# Tuning a minibinder against a Eubacterium DUF4332 protein

The binder covers a mostly helical surface on a DUF4332 domain-containing protein from Eubacterium, where hydrophobic side chains lie among acidic ones. The 81-residue minibinder meets this surface with its second and third helices and its N-terminal loop.

Target sequence, possibly one domain of the protein: MLRQSYDERTAAILQEFGEDGLKLAEKYGDDLARIIDNLEPTETKKAVSLINSYGDDALYLFKKGKDANEVKKIAEGGLSETRVVQKQ

Starting binder: MSSRRPSREELREFEALFRRRARDYRRRKGLGGAAAAERIDRIIRVAARLLLHFMRLSNRFDPDNLERIVETFLDRIERRA

Here is the predicted structure of the unmutated complex.
């Protein structure tokens, strides 16, 4: 019966990764891997959430070297700011 | 207090474990095909980083637990395919 605690830890980790994490890993591949390599662990969860919410726009900003706080601010500031960055 | 990144060595070892278990898993399940192997490899590069980071952030890192985590994760990947 003690293996139930072991299974609970595994389930919790997989829950945090989620189906959305699998979709992002499949869709973005090495681009996402390189972004994660450049982030602190506390930033990585935020980055995955932002990329899940804003898709290619968030990925683009991370590829340009923005950190998660900068990407969040730009994305929450609206599409017009994101579109200006993309046009340039 | 900031969480430390996994070391390159920890990541390399975790990726190697993932790839080894993925090969064994595919063999046991009779799953072949170059497309399936490429899909799993692409996912493993990201998944190894995310899982290792989440284990460190959650203070749930346990080296004795790695094989179960990897096999459970591969079962989840197969259900998506």
């Amino acid at each position: 019966m003690l293996r139930q605690s072991y299974d609970e830890r595994t389930a919790a980790i997989l829950q945090e990764f989620g189906e959305d994490g699998l979709k992002l890993a499949e869709k973005y591949g090495d681009d996402l891997a390189r972004i994660i390599d450049n982030l602190e662990p506390t930033e990585t969860k935020k980055a995955v959430s932002l990329i899940n919410s804003y898709g290619d726009d968030a990925l683009y900003l991370f590829k340009k070297g923005k950190d998660a706080n900068e990407v969040k601010k730009i994305a929450e500031g609206g599409l017009s700011e994101t579109r200006v960055v993309q046009k340039q | 207090m900031s969480s430390r990144r996994p070391s390159r060595e920890e990541l390399r070892e975790f990726e190697a474990l993932f790839r080894r278990r993925a090969r064994d898993y595919r063999r046991r399940k009779g799953l072949g095909g170059a497309a399936a192997a490429e899909r799993i490899d692409r996912i493993i590069r990201v998944a190894a980083r995310l899982l290792l980071h989440f284990m460190r952030l959650s203070n749930r890192f346990d080296p004795d637990n790695l094989e179960r985590i990897v096999e459970t994760f591969l079962d989840r990947i197969e259900r998506r395919a």

All structures and changes in binding described here come from computation, and none from experiment. Each candidate makes one mutation in the running best, which is initially the starting binder, and is compared with it.

## The N-terminal loop and the far end of helix 2

With serine 3 to proline, the binder is predicted to perform better than the running best. The loop serine only grazes the target's Glu40, Pro41 and Thr42, whereas proline rests against Pro41 and Thr42. Binder Arg5 also gains contact with target Asn38, while binder Arg76 loses its salt bridge to target Glu19. Proline restricts the backbone, which may hold the loop in place. This candidate becomes the running best.

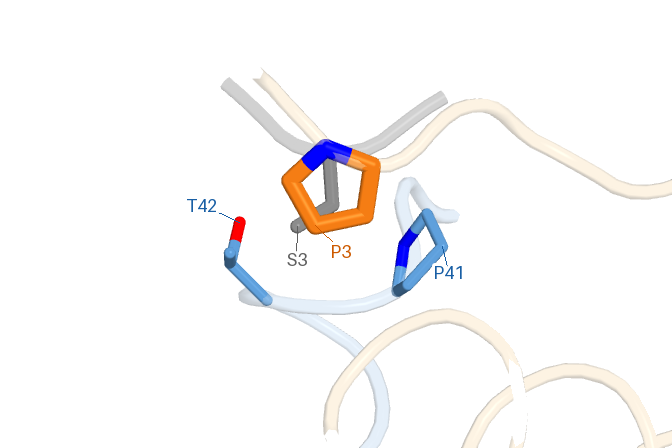
Serine 3 to proline beside target Pro41 and Thr42, with the old side chain gray, the new one orange and the target's residues blue. These views use one predicted model apiece and draw its polar contacts as dashes; the discussion ignores those that don't recur across predictions.

Under phenylalanine 54 to valine, the modelled interface becomes weaker. From helix 2, the ring lies against target Phe17, Thr44 and Lys45. Valine keeps Phe17 and picks up Ile13 but loses the other two, and binder Pro3 leaves target Thr42. A short side chain probably cannot span this patch, so Phe54 stays.

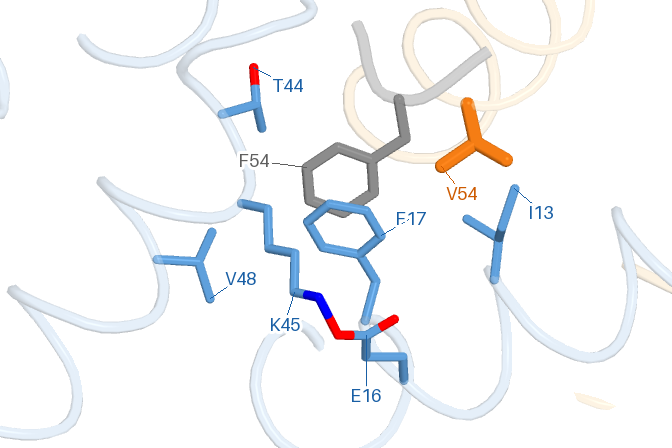
Phenylalanine 54 to valine among target Ile13, Glu16, Phe17, Thr44, Lys45 and Val48.

After proline 3 to methionine, the predicted complex is looser than with the running best. The packing against target Pro41 and Thr42 fades to a glancing contact, much as with serine. Since neither a small polar residue nor a long hydrophobic one matches proline, its rigid shape seems to be what counts. Pro3 stays.

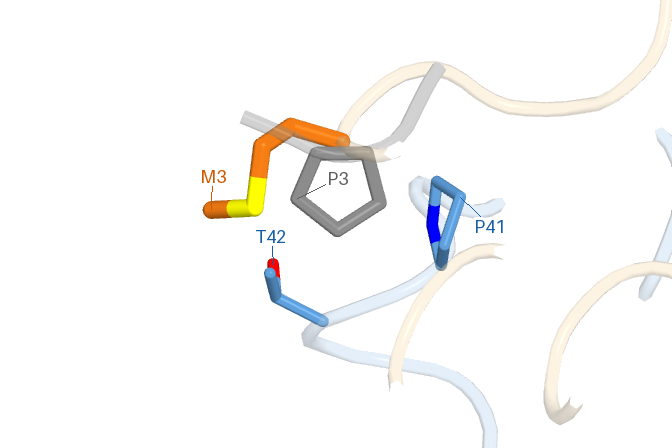
Proline 3 to methionine next to target Pro41 and Thr42.

## The polar edges of the site

For aspartate 62 to valine, computed affinity stays about level. The aspartate, in a binder loop, hardly reaches target Tyr6. Valine packs against that tyrosine and forms a hydrogen bond to it through the binder's backbone. Extra contact at this edge brings no clear benefit, and the mutation is not kept.

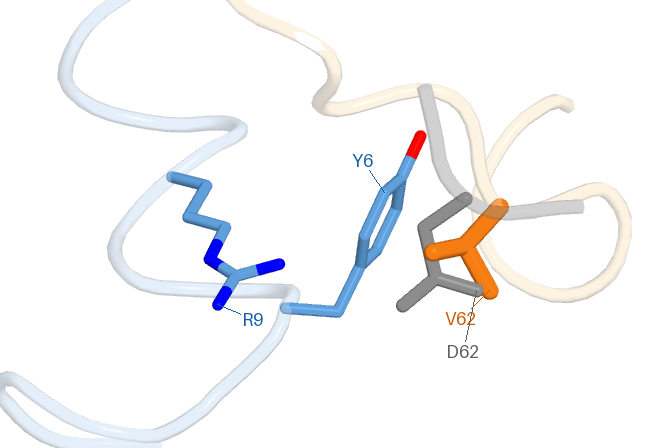
Aspartate 62 to valine near target Tyr6 and Arg9.

Asparagine 65 to valine sends predicted binding downward. The helix 3 asparagine sits against target Tyr6, but the valine variant cannot be placed on the target with confidence, so there are no new contacts to interpret. Valine lacks the polar amide and is less suited to a helix start, and either could matter. Asn65 stays.

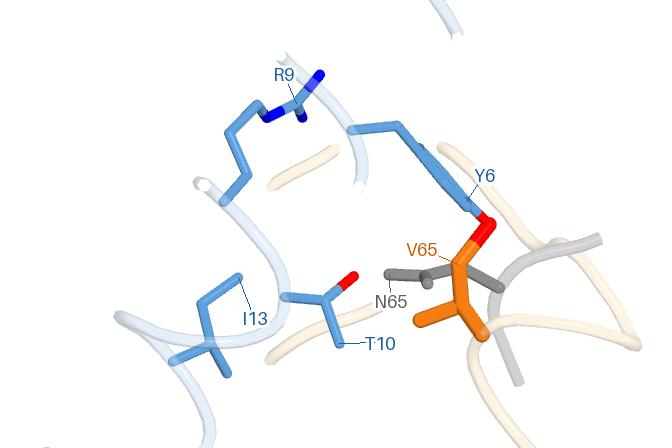
Asparagine 65 to valine beside target Tyr6, Arg9, Thr10 and Ile13.

With arginine 45 to asparagine, the binder is expected to bind less avidly. The helix 2 arginine lies against target Asp30 and forms a salt bridge with it, while neutral asparagine offers only a hydrogen bond. Elsewhere, binder Thr72 meets target Thr10, and binder Arg68 comes close to the like charge of target Arg3. The lost charge pairing is a plausible cause, and Arg45 stays.

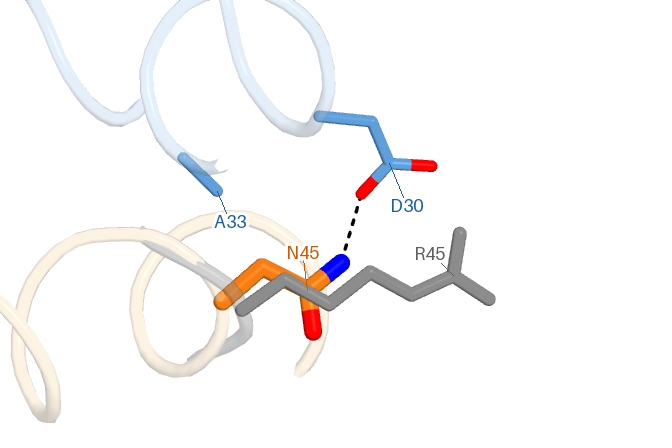
Arginine 45 to asparagine facing target Asp30 and Ala33.

The arginine 39 to lysine variant is predicted to perform worse than the running best. Both side chains reach from helix 2 to pack against target Glu26 and form a salt bridge. Binder Arg76 regains its bridge to target Glu19, and binder Pro3 loses target Thr42. These contacts do not clearly explain the decline, but preserving charge is evidently not enough here. Arg39 stays.

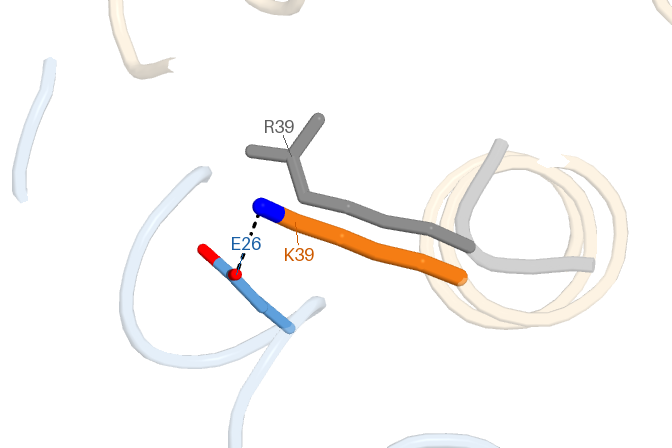
Arginine 39 to lysine opposite target Glu26.

Under arginine 68 to asparagine, the computed interface is about as strong as before. This helix 3 position trades a salt bridge with target Asp7 for packing against target Tyr6. Either the bridge is worth little, as exposed ones often are, or the new contact compensates. The running best is unchanged.

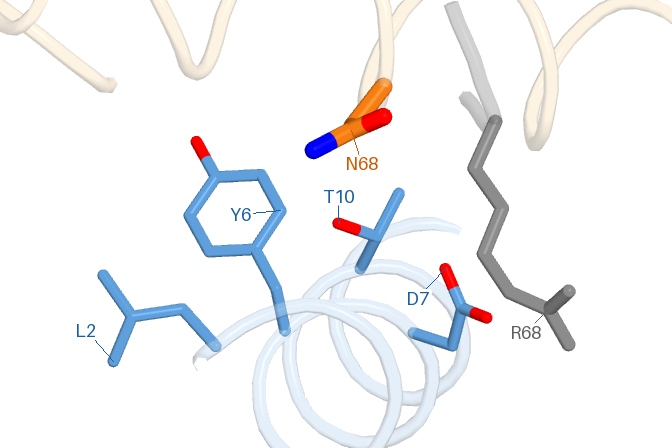
Arginine 68 to asparagine near target Leu2, Tyr6, Asp7 and Thr10.

The complex bearing arginine 49 to asparagine is predicted to be far looser. Arginine extends from helix 2 across target Ala33 and Ile36 and forms a salt bridge with Asp37. The asparagine variant has no reliable modelled position on the target. The same substitution can thus be harmless in one place and costly in another, probably because Arg49 supplies both packing and charge. Arg49 stays.

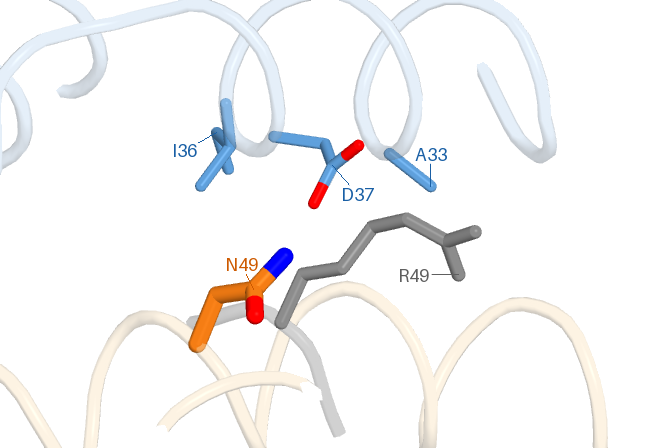
Arginine 49 to asparagine against target Ala33, Ile36 and Asp37.

## Around the target's Phe17

For phenylalanine 73 to threonine, predicted affinity rises sharply. The helix 3 ring contacts target Phe17 and Leu22, and threonine keeps only Phe17. However, binder Arg76 now packs against target Leu14 and hydrogen-bonds to the backbone of target Phe17. The smaller residue may let helix 3 settle more comfortably, although the contacts only partly explain so large a gain. This candidate becomes the running best.

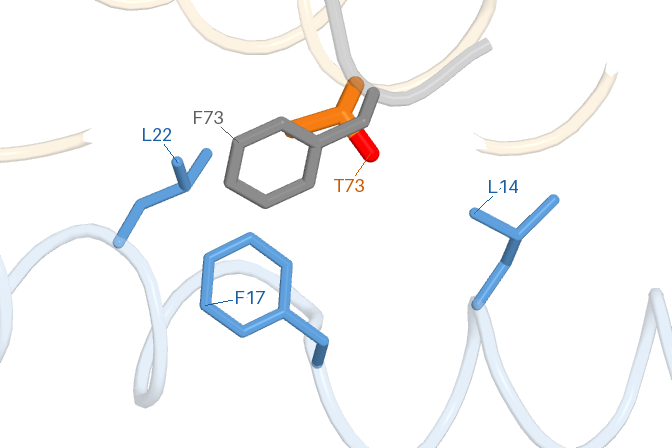
Phenylalanine 73 to threonine beside target Leu14, Phe17 and Leu22.

Leucine 51 to threonine moves computed binding steeply downward. The helix 2 leucine touches target Phe17, while threonine makes no lasting contact. Binder Ala47 and Thr73 also lose Phe17, and binder Arg76 loses its hydrogen bond to the backbone of target Leu14. A backbone hydrogen bond from binder Arg5 to target Glu40 and a bridge from Arg76 to target Glu19 do not compensate. Leu51 appears to support the whole hydrophobic cluster, and it stays.

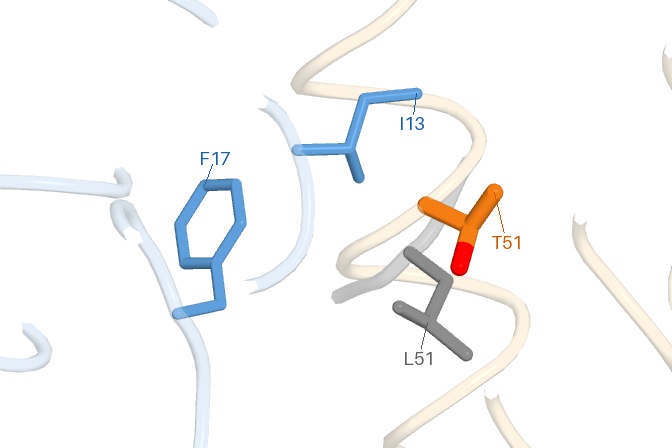
Leucine 51 to threonine near target Ile13 and Phe17.

## Along helix 2 and the loop beside it

With arginine 42 to lysine, the binder is expected to bind much as before. Both residues hydrogen-bond to the backbone of target Glu26 and touch Gly29, and lysine adds packing against Glu26. A long hydrogen-bond donor of either kind seems sufficient. The mutation is not carried forward.

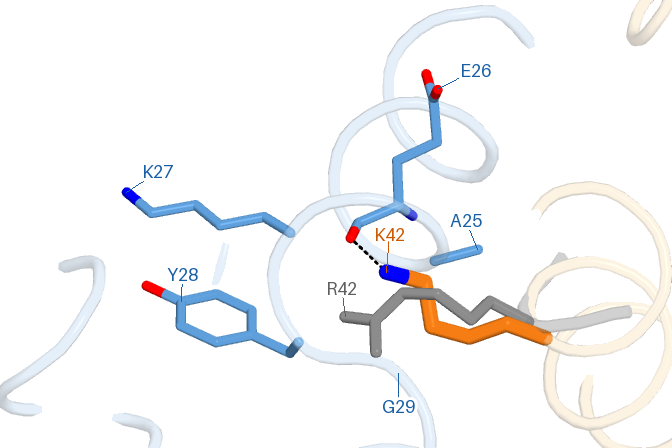
Arginine 42 to lysine along target Ala25, Glu26, Lys27, Tyr28 and Gly29.

The leucine 57 to lysine variant is predicted to perform far worse than the running best. Leucine covers target Pro41 and Thr42, and with lysine the binding arrangement becomes uncertain. Putting a charge on this small packing surface, with target Lys45 nearby, is probably unfavorable. Leu57 stays.

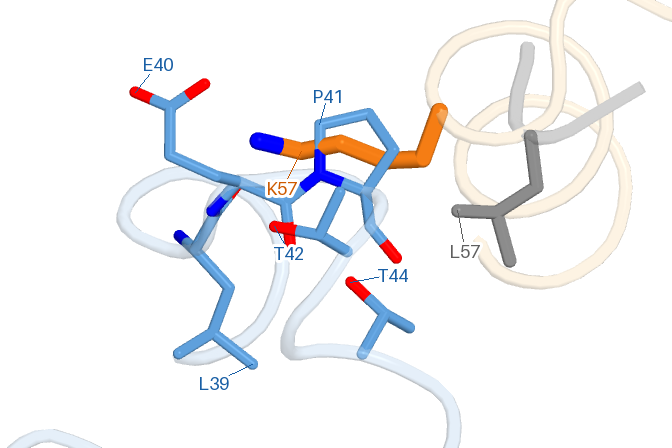
Leucine 57 to lysine, with the variant overlaid on the earlier design's pose, near target Leu39, Glu40, Pro41, Thr42 and Thr44.

Under histidine 53 to glutamine, the modelled interface is neither clearly stronger nor weaker. Histidine packs against target Ile36, Pro41 and Thr44 and hydrogen-bonds to Thr44. Glutamine keeps these contacts except the Ile36 packing, and adds hydrogen bonds to the backbone of target Ile36 and Leu39. Binder Arg5 trades packing on target Leu39 for a backbone hydrogen bond to Glu40, while binder Phe54 and Arg76 lose contacts with target Phe17. Gains and losses may cancel, and His53 stays.

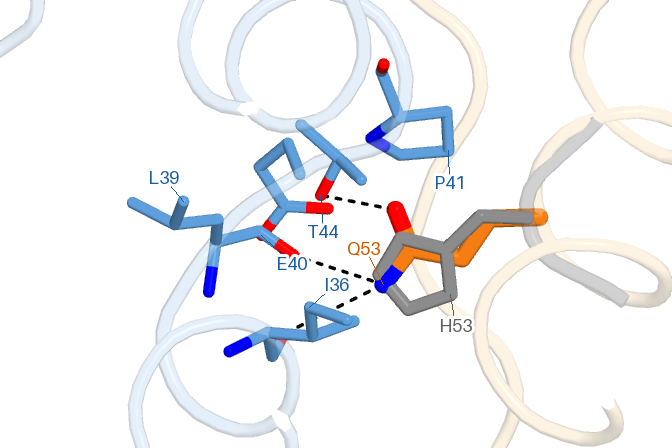
Histidine 53 to glutamine among target Ile36, Leu39, Glu40, Pro41 and Thr44.

After leucine 50 to valine, the predicted complex is much looser. Leucine spans target Phe17 and Ile36 in the middle of the site, and the valine variant finds no dependable placement. Valine is also hydrophobic, so its shorter reach or poorer fit in a helix is the likelier problem. Leu50 stays.

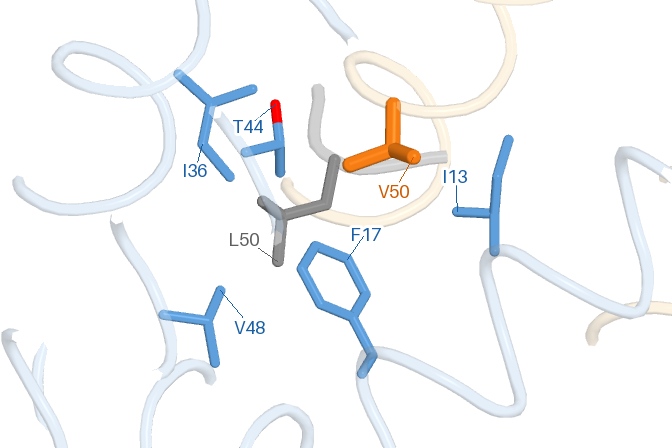
Leucine 50 to valine amid target Ile13, Phe17, Ile36, Thr44 and Val48.

For valine 46 to proline, computed affinity rises. Valine sits against target Ala25, Gly29 and Leu32, and proline adds Ala33. Binder Leu50 gains target Gly21 and binder Leu57 gains target Lys45, while binder Ile43 leaves target Ala25 and binder Arg76 loses its hydrogen bond to the backbone of target Phe17. Proline usually disrupts helices, but here its compact ring, or a slight bend, may suit a shallow surface of small residues. This candidate becomes the running best.

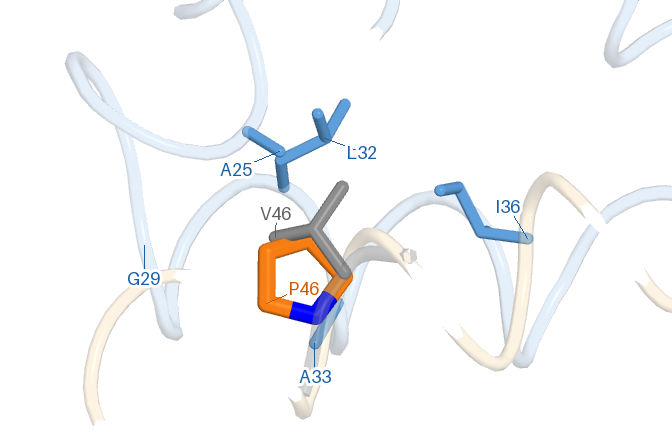
Valine 46 to proline against target Ala25, Gly29, Leu32, Ala33 and Ile36.

Arginine 5 to tyrosine turns predicted binding downward. The loop arginine packs against target Leu39 and Glu40, hydrogen-bonds to the backbone of Asp37, and holds Glu40 through both a salt bridge and a backbone hydrogen bond. Tyrosine instead lies on target Pro41 and Thr42, and binder Pro3 loses Pro41. The ring seems to give up a polar anchor only to take over a neighbor's place. Arg5 stays.

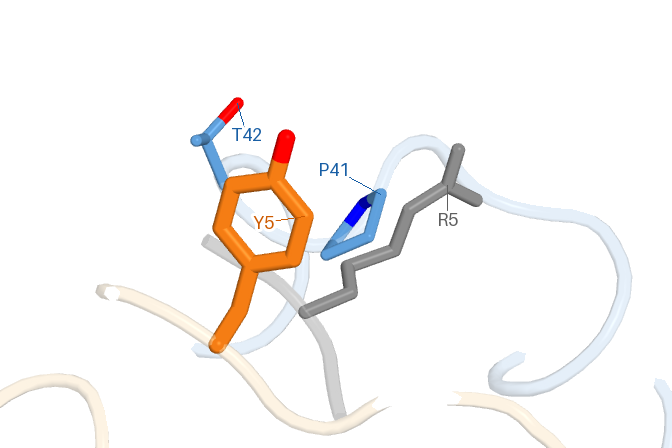
Arginine 5 to tyrosine near target Pro41 and Thr42, with the old binder overlaid on the new pose.

## What the target wants from a binder

The best design overall combines serine 3 to proline, phenylalanine 73 to threonine and valine 46 to proline. It is predicted to bind far better than the starting binder, with a confidently modelled interface.

Final binder: MSPRRPSREELREFEALFRRRARDYRRRKGLGGAAAAERIDRIIRPAARLLLHFMRLSNRFDPDNLERIVETTLDRIERRA

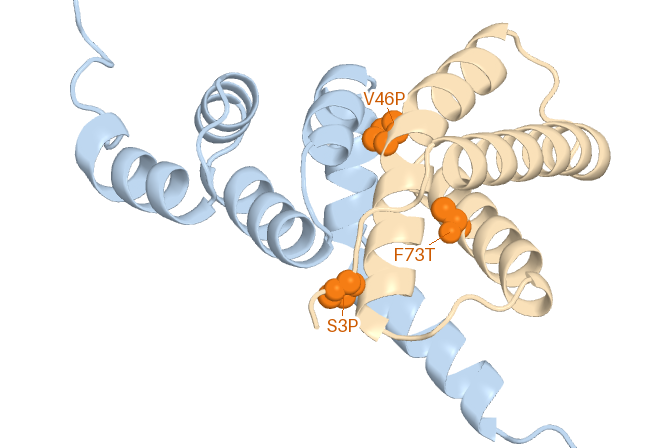
The whole final complex, with the target pale blue, the binder pale orange and the side chains that differ from the start as orange spheres.

The predictions favor a hydrophobic center on helix 2. Binder Leu50, Leu51 and Phe54 gather around target Phe17, and binder Leu57 covers target Pro41 and Thr42. Shortening any of the first three, or putting a charge at 57, lowers predicted binding. More bulk is not always preferred, however: threonine is favored over phenylalanine at binder position 73, and proline fits position 46 in the helix and position 3 in the loop.

Around that center, the predictions favor arginines facing the target's acidic residues: binder Arg49 with Asp37 above all, along with Arg45 with Asp30, Arg39 with Glu26 and Arg5 with Glu40. They also favor keeping asparagine over valine at binder position 65. Positions 42, 53, 62 and 68 tolerate the alternatives tried without clear gain. The changes to avoid are those that thin the hydrophobic center or replace the anchoring arginines, even when new contacts appear elsewhere.